Mutating a minibinder against a DjlA domain protein

The target was a co-chaperone DjlA N-terminal domain-containing protein: MPDSLPSFSPCDALVAVMVAVSASDQNPRTAELLAIERAVNHTPVFADYDIDRIRAVSQTVVTLFEEEDGLDALFGLVRDALPQKLFDTAYVLACDVAASDGRLGEIEAEMLAEIRDQLEIARLHAAAIELAARARHRVL

The starting design was a 72-residue minibinder: GIDRDQARRAFLFFFYWAFVGDPRGFDVNDDDDMRELKRRIAENPELLDLYERLPEKYVEAMERLVERRRGR

A model of the two together, with the target as the first chain:
């Protein structure tokens, strides 16, 4: 091959973050899975992304749990693949998945906190992102 | 701690989505639905080894996440 193909792209890393949030929900519903697909279909960073990659990334995330420190391995992979300018984008997408089907569970809240720490999301940015996600998912 | 039984149910729902197909219509709080998900996973012999191992590994990872964050 003329150049190495990336095995884990920046967009794969964004999907992996959303998948990790979905996997941490103790009451998963179809709505969260659809939220991941909607994000890939509608967020500009994914304009050239192959949507069939969502399953491949999901399988990668699931199989990393075989490792003793699988969650640490996941975040290492994400940090290596994702440019810093997209760290806030990752948290935006994480919060939208978390907000897609109601009340935030304990494990899901801890996963969001871990994402904030691992991607060094500034406190004011996190508050704004979280408020926007809640506002976007409010119902009458 | 976490609710380990609920965590295993949630994981199996996600595992089905990742490896088998759309779990639309399955409710993790319905024992008959969860039995059916398990049955469909088990019908795929390529997945049996993962299906037998991964739920406990997932539960352990989620316990470590909660413990790590409380202990920091």
């Amino acid at each position: 091959m003329p150049d190495s193909l990336p095995s884990f792209s920046p967009c794969d890393a964004l999907v992996a973050v959303m998948v990790a949030v979905s996997a941490s929900d103790q009451n998963p519903r179809t709505a969260e899975l659809l939220a991941i697909e909607r994000a890939v279909n509608h967020t500009p960073v994914f304009a050239d992304y192959d949507i069939d990659r969502i399953r491949a990334v999901s399988q990668t995330v699931v199989t990393l749990f075989e490792e003793e420190d699988g969650l640490d391995a996941l975040f290492g992979l994400v940090r290596d693949a994702l440019p810093q300018k997209l760290f806030d984008t990752a948290y935006v997408l994480a919060c939208d998945v978390a907000a897609s089907d109601g009340r935030l569970g304990e494990i899901e809240a801890e996963m969001l906190a871990e994402i904030r720490d691992q991607l060094e999301i500034a406190r004011l940015h996190a508050a704004a992102i979280e408020l926007a996600a809640r506002a976007r998912h409010r119902v009458l | 701690g976490i609710d380990r039984d609920q965590a295993r149910r949630a994981f199996l729902f996600f595992f089905y989505w990742a490896f088998v197909g759309d779990p639309r219509g399955f409710d993790v709080n319905d024992d008959d639905d969860m039995r059916e998900l398990k049955r469909r996973i088990a019908e795929n012999p390529e997945l049996l080894d993962l299906y037998e191992r991964l739920p406990e590994k997932y539960v352990e990872a989620m316990e470590r996440l909660v413990e790590r964050r409380r202990g920091r």

The site combined several target helices with the loop from D25 to R29. The binder's first helix lay along that loop and target V19, A23, L33 and V62. Its third helix covered target F65, I107 and M111 and paired arginines with nearby acidic residues. All structures and outcomes described here were predicted by a model, and none was measured.

1. D3A, in the binder's opening loop, was predicted to boost binding. The backbone of D3 had hydrogen-bonded to target Q26, whereas alanine made no lasting contact. Instead, binder Y58 and the backbone of A7 bonded to Q26, and binder V66 packed against target I107. The benefit may have come from this rearrangement. D3A became the running best.

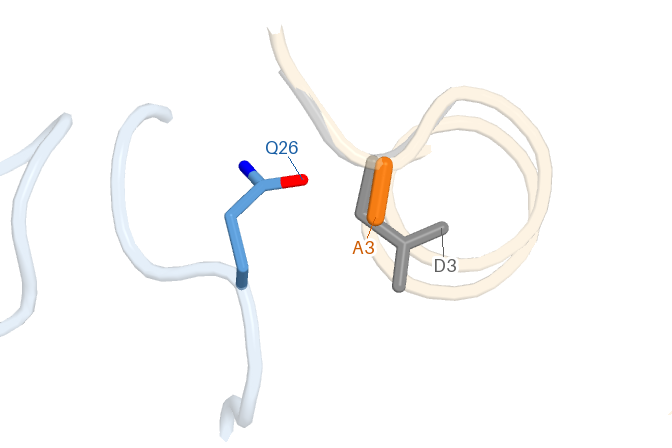
D3A is shown near target Q26, with the old side chain in gray, the new one in orange and target residues in blue. These views use one predicted model apiece and draw its polar contacts as dashes; some don't hold up in repeat predictions, and the text doesn't count them.

2. With K57E, in the third helix, predicted binding was far weaker. The lysine had rested against target F65 and E66. The variant could not be placed reliably, so its contacts were unknown, but a negative charge beside E66 would plausibly be repelled.

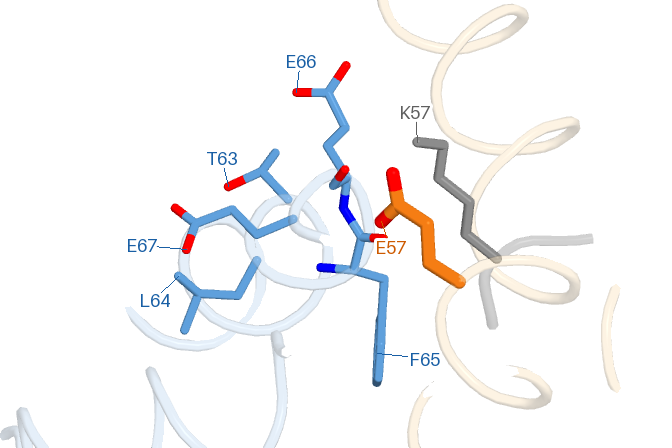
K57E is overlaid on the earlier design's pose, with target T63, L64, F65, E66 and E67.

3. N29H, in the loop after the first helix, ranked lower than the running best. The asparagine had only grazed target N27, and histidine found no steady partner. The bonds from binder A7 and Y58 to target Q26 disappeared, as did binder A61's packing on target F65, suggesting an indirect effect.

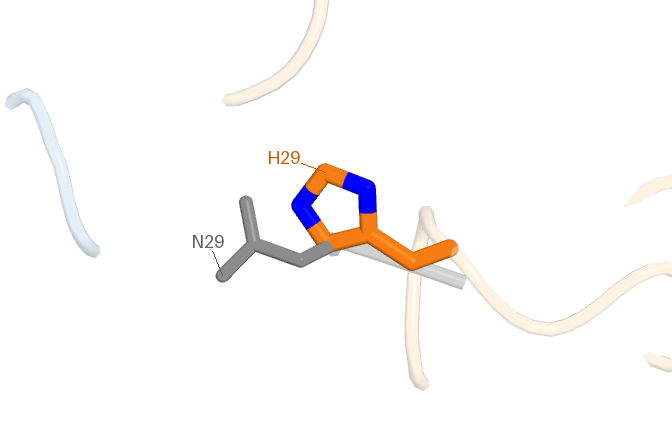
N29H is shown with the old binder overlaid on the new pose and no target residue near enough to draw.

4. A18Q, in the first helix, was computed to be strongly unfavorable. The alanine had packed on target S58 and bonded through its backbone to Q59. Glutamine kept both contacts and added hydrogen bonds to R55 and S58, but neighboring binder W17 lost its packing on target I54 and S58. The longer side chain probably crowded a close fit.

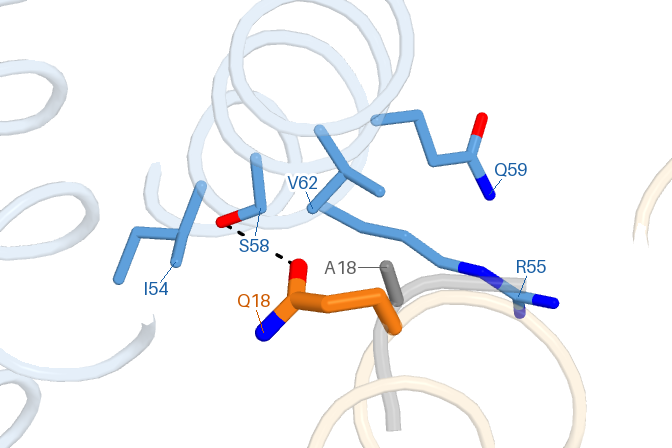
A18Q is shown with target I54, R55, S58, Q59 and V62.

5. The third-helix mutation A61P was predicted to diminish binding sharply. Like alanine, proline touched target F65, and it also reached L71. Proline, however, lacks the backbone NH that a helix uses for hydrogen bonding. It may have distorted the helix and shifted the binder, since distant binder W17 lost contacts with target R55 and S58.

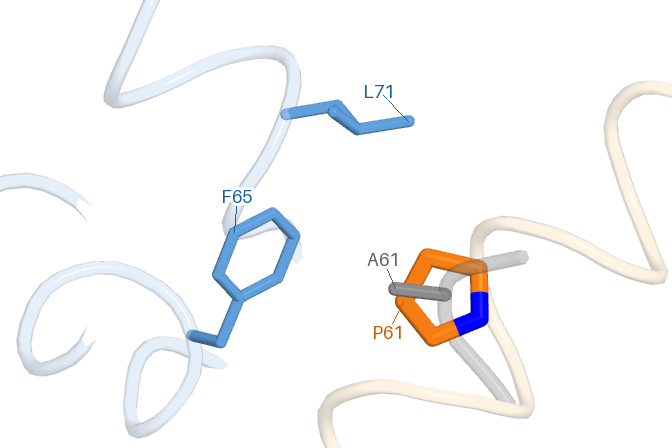
A61P is shown with target F65 and L71.

6. A18S left predicted binding essentially unchanged. Serine preserved alanine's contacts with target S58 and Q59 and added a hydrogen bond to S58. Taken with the glutamine result, this suggested that small size mattered more here than extra hydrogen bonds. The running best kept its alanine.

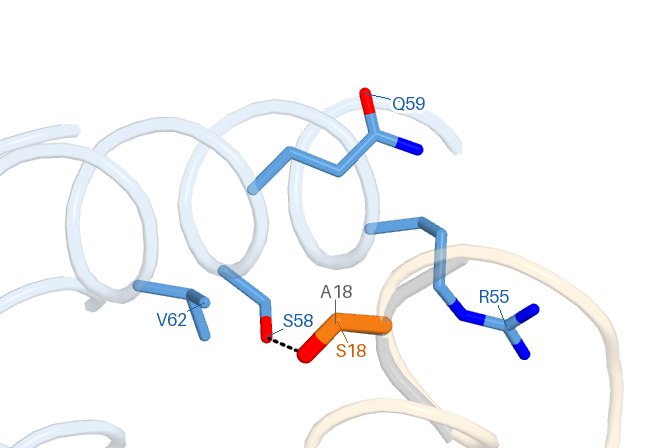
A18S is shown with target R55, S58, Q59 and V62.

7. Predicted binding was weaker with L54V, in the third helix. Both leucine and valine packed against target E66, and binder L50 now did too, so the contacts offered little explanation. Valine's shorter reach and lower preference for helices were possible causes.

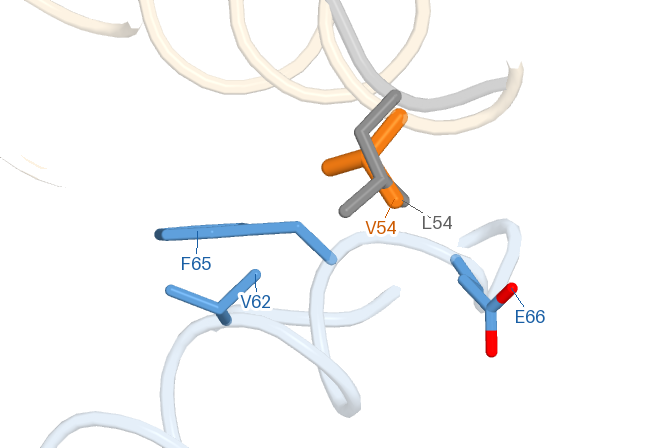
L54V is shown with target V62, F65 and E66.

8. The loop mutation V28G was computed to be unfavorable. Valine had packed against target N27 and P28, while glycine scarcely reached P28. Removing the side chain gave up a nonpolar contact with the proline ring and probably made the binder's loop more flexible.

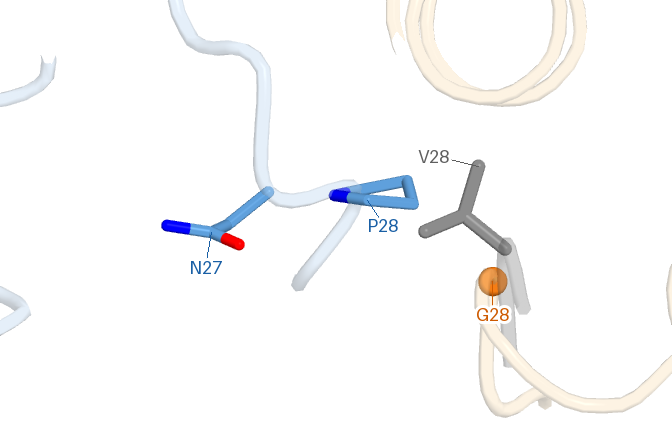
V28G is shown with target N27 and P28.

9. F19Y, in the first helix, ranked lower. Phenylalanine had lain against target Q59 and V62. Tyrosine kept Q59 and made a backbone hydrogen bond to R55, but lost V62. Its hydroxyl may have been hard to accommodate, pulling the ring off that nonpolar surface.

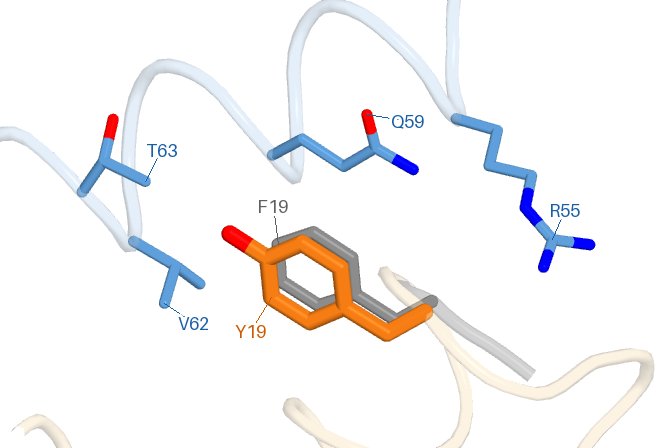
F19Y is shown with target R55, Q59, V62 and T63.

10. For A10R, also in the first helix, predicted binding was much weaker. Alanine had fitted against target Q26 and P28. Arginine extended to S24 and D25 as well and bonded to the D25 backbone, but binder Q6, A7 and Y58 each lost a contact with target Q26. Its bulk seemed to disturb the fit around the target loop.

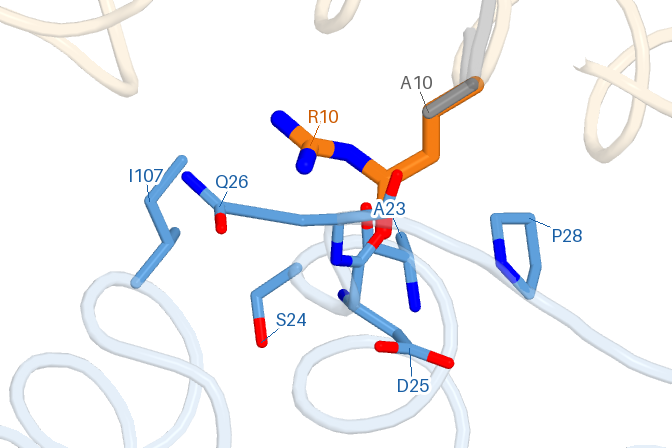
A10R is shown with target A23, S24, D25, Q26, P28 and I107.

11. Q6T, a turn earlier in that helix, was predicted to diminish binding. Glutamine had packed on target Q26 and hydrogen-bonded to its backbone. Threonine retained only the packing, presumably because it was too short to make the bond. New salt bridges elsewhere, from binder R24 to target E37 and binder R72 to target D117, did not compensate.

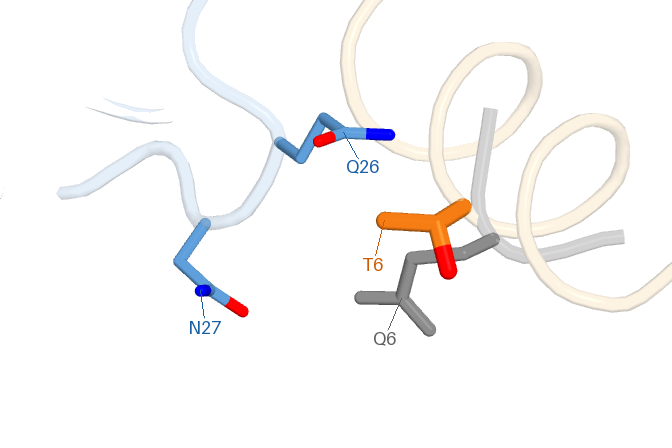
Q6T is shown with target Q26 and N27.

12. The candidate with F14M, in the first helix, ranked lower. The phenylalanine ring had spanned target V19, A23 and V62, whereas methionine touched only A23. Although both side chains are hydrophobic, this patch appeared to suit a broad ring better than a narrow, flexible chain.

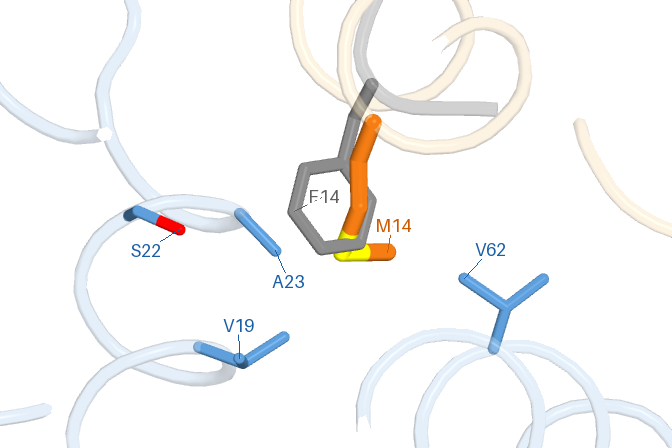
F14M is shown with target V19, S22, A23 and V62.

13. L50A, in the third helix, was computed to be unfavorable. Leucine had only brushed target T63 and E66, and alanine had no steady contact. So small a direct loss hardly explained the result. Binder A7 and Y58 also lost their bonds to target Q26, so the leucine may have helped hold the binder's shape.

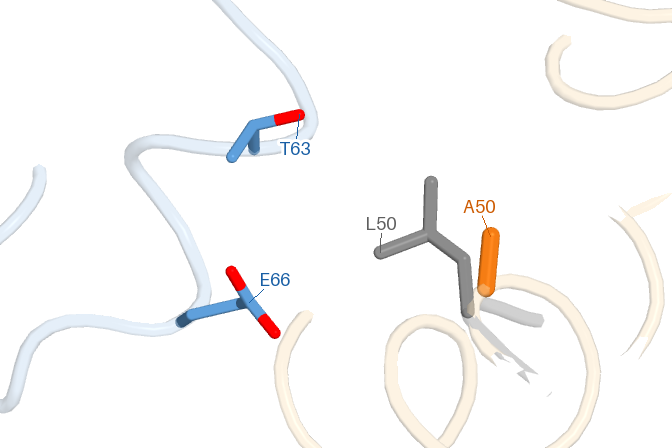
L50A is shown with target T63 and E66.

14. With F13M, in the first helix, predicted binding was weaker. Phenylalanine had covered target P28 and R29, but methionine kept only P28, and binder V28 lost its own packing on that proline. A flat ring probably provided a better surface for the target loop.

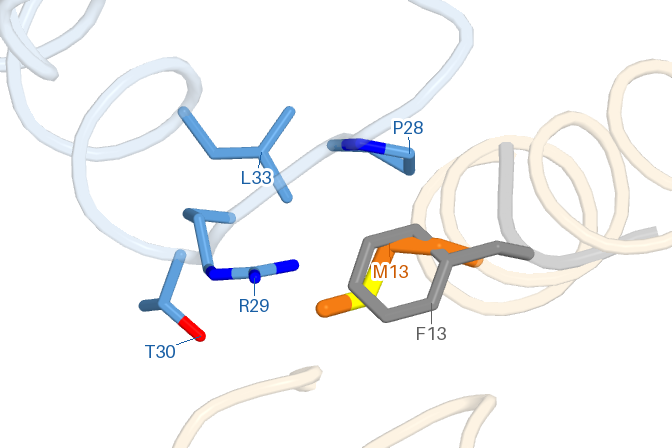
F13M is shown with target P28, R29, T30 and L33.

15. F19S ranked far lower. In place of phenylalanine's packing on target Q59 and V62, serine made only glancing contact with R55 and Q59, and binder A18 lost its backbone bond to target Q59. Both replacements at this position had given up V62, and the larger penalty for serine was consistent with losing the ring altogether.

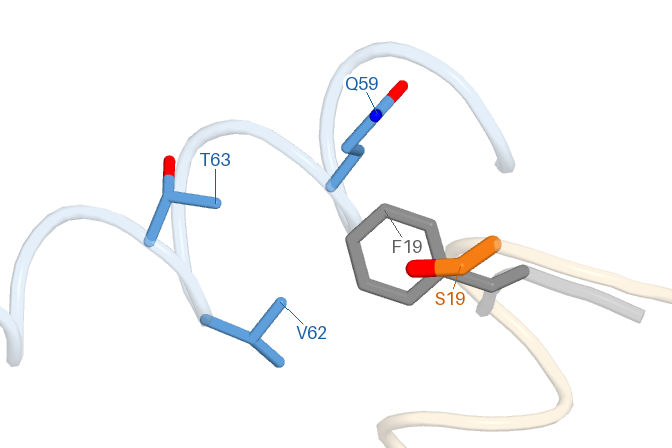
F19S is shown with target Q59, V62 and T63.

16. L65F, in the binder's third helix, was predicted to boost binding. Leucine had sat among target L71, E110, M111 and E114. Phenylalanine kept these contacts and reached I107 too, apparently filling the partly hydrophobic pocket more completely. The gain came even though binder A61 lost contact with target F65, and binder M62 with target S24 and I107. This candidate, carrying D3A and L65F, became the running best.

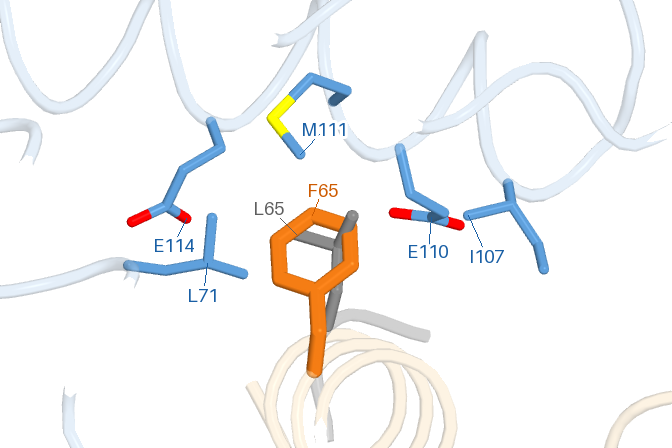
L65F is shown with target L71, I107, E110, M111 and E114.

17. R24D, in the loop after the first helix, ranked about level with the new running best. Arginine had packed on target T30, which aspartate barely reached. The tolerance of a charge reversal suggested that this contact contributed little. The mutation was not carried forward.

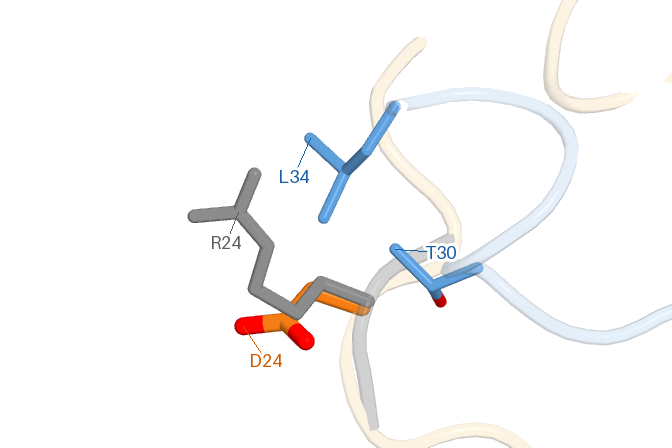
R24D is shown with target T30 and L34.

18. F13Y made no appreciable difference to predicted binding. In the running best, phenylalanine touched target P28, R29 and L33. Tyrosine kept P28 and R29 and traded L33 for hydrogen bonds to the side chain and backbone of T30. Unlike methionine, it preserved the ring, which may explain why it was tolerated. Phenylalanine was retained.

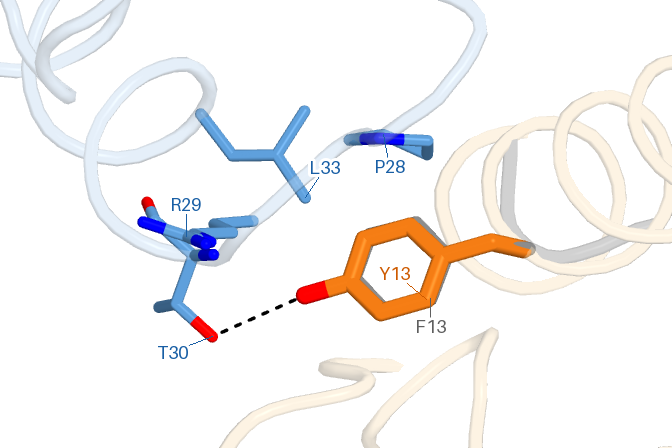
F13Y is shown with target P28, R29, T30 and L33.

The best design overall combined D3A and L65F. It ranked higher than the start, and its interface was predicted with confidence.

Its sequence was: GIARDQARRAFLFFFYWAFVGDPRGFDVNDDDDMRELKRRIAENPELLDLYERLPEKYVEAMERFVERRRGR

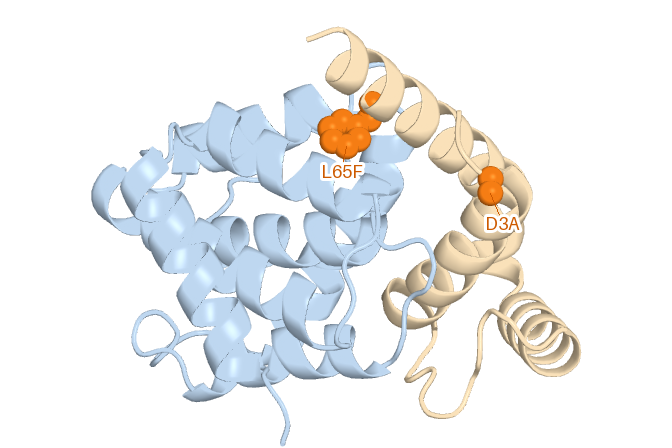
The final complex is shown with the target in pale blue, the binder in pale orange and the side chains that differ from the start as orange spheres.

For this target, the predictions favored aromatic rings on the binder's first helix: phenylalanine or tyrosine at 13 against target P28 and R29, phenylalanine at 14 over target V19, A23 and V62, and phenylalanine at 19 against target Q59 and V62. Between them they favored small residues, alanine at 10 and alanine or serine at 18. Around the target loop, they preferred binder A3, a glutamine at 6 that reached the Q26 backbone, and the original V28 and N29.

On the third helix, the predictions favored phenylalanine at 65 in the pocket around target L71, I107 and M111, lysine at 57 beside target E66, and leucines at 50 and 54. Binder W17 and Y58 also carried the modelled interface, as did the arginines facing target E66, D72, E106, E110, E114 and D117, although none of these binder residues was mutated. The changes to avoid, by these predictions, were long side chains at 10 or 18, loss of the aromatic rings, a negative charge at 57 and proline at 61. Extra hydrogen bonds brought no predicted gain when they came at the expense of packing.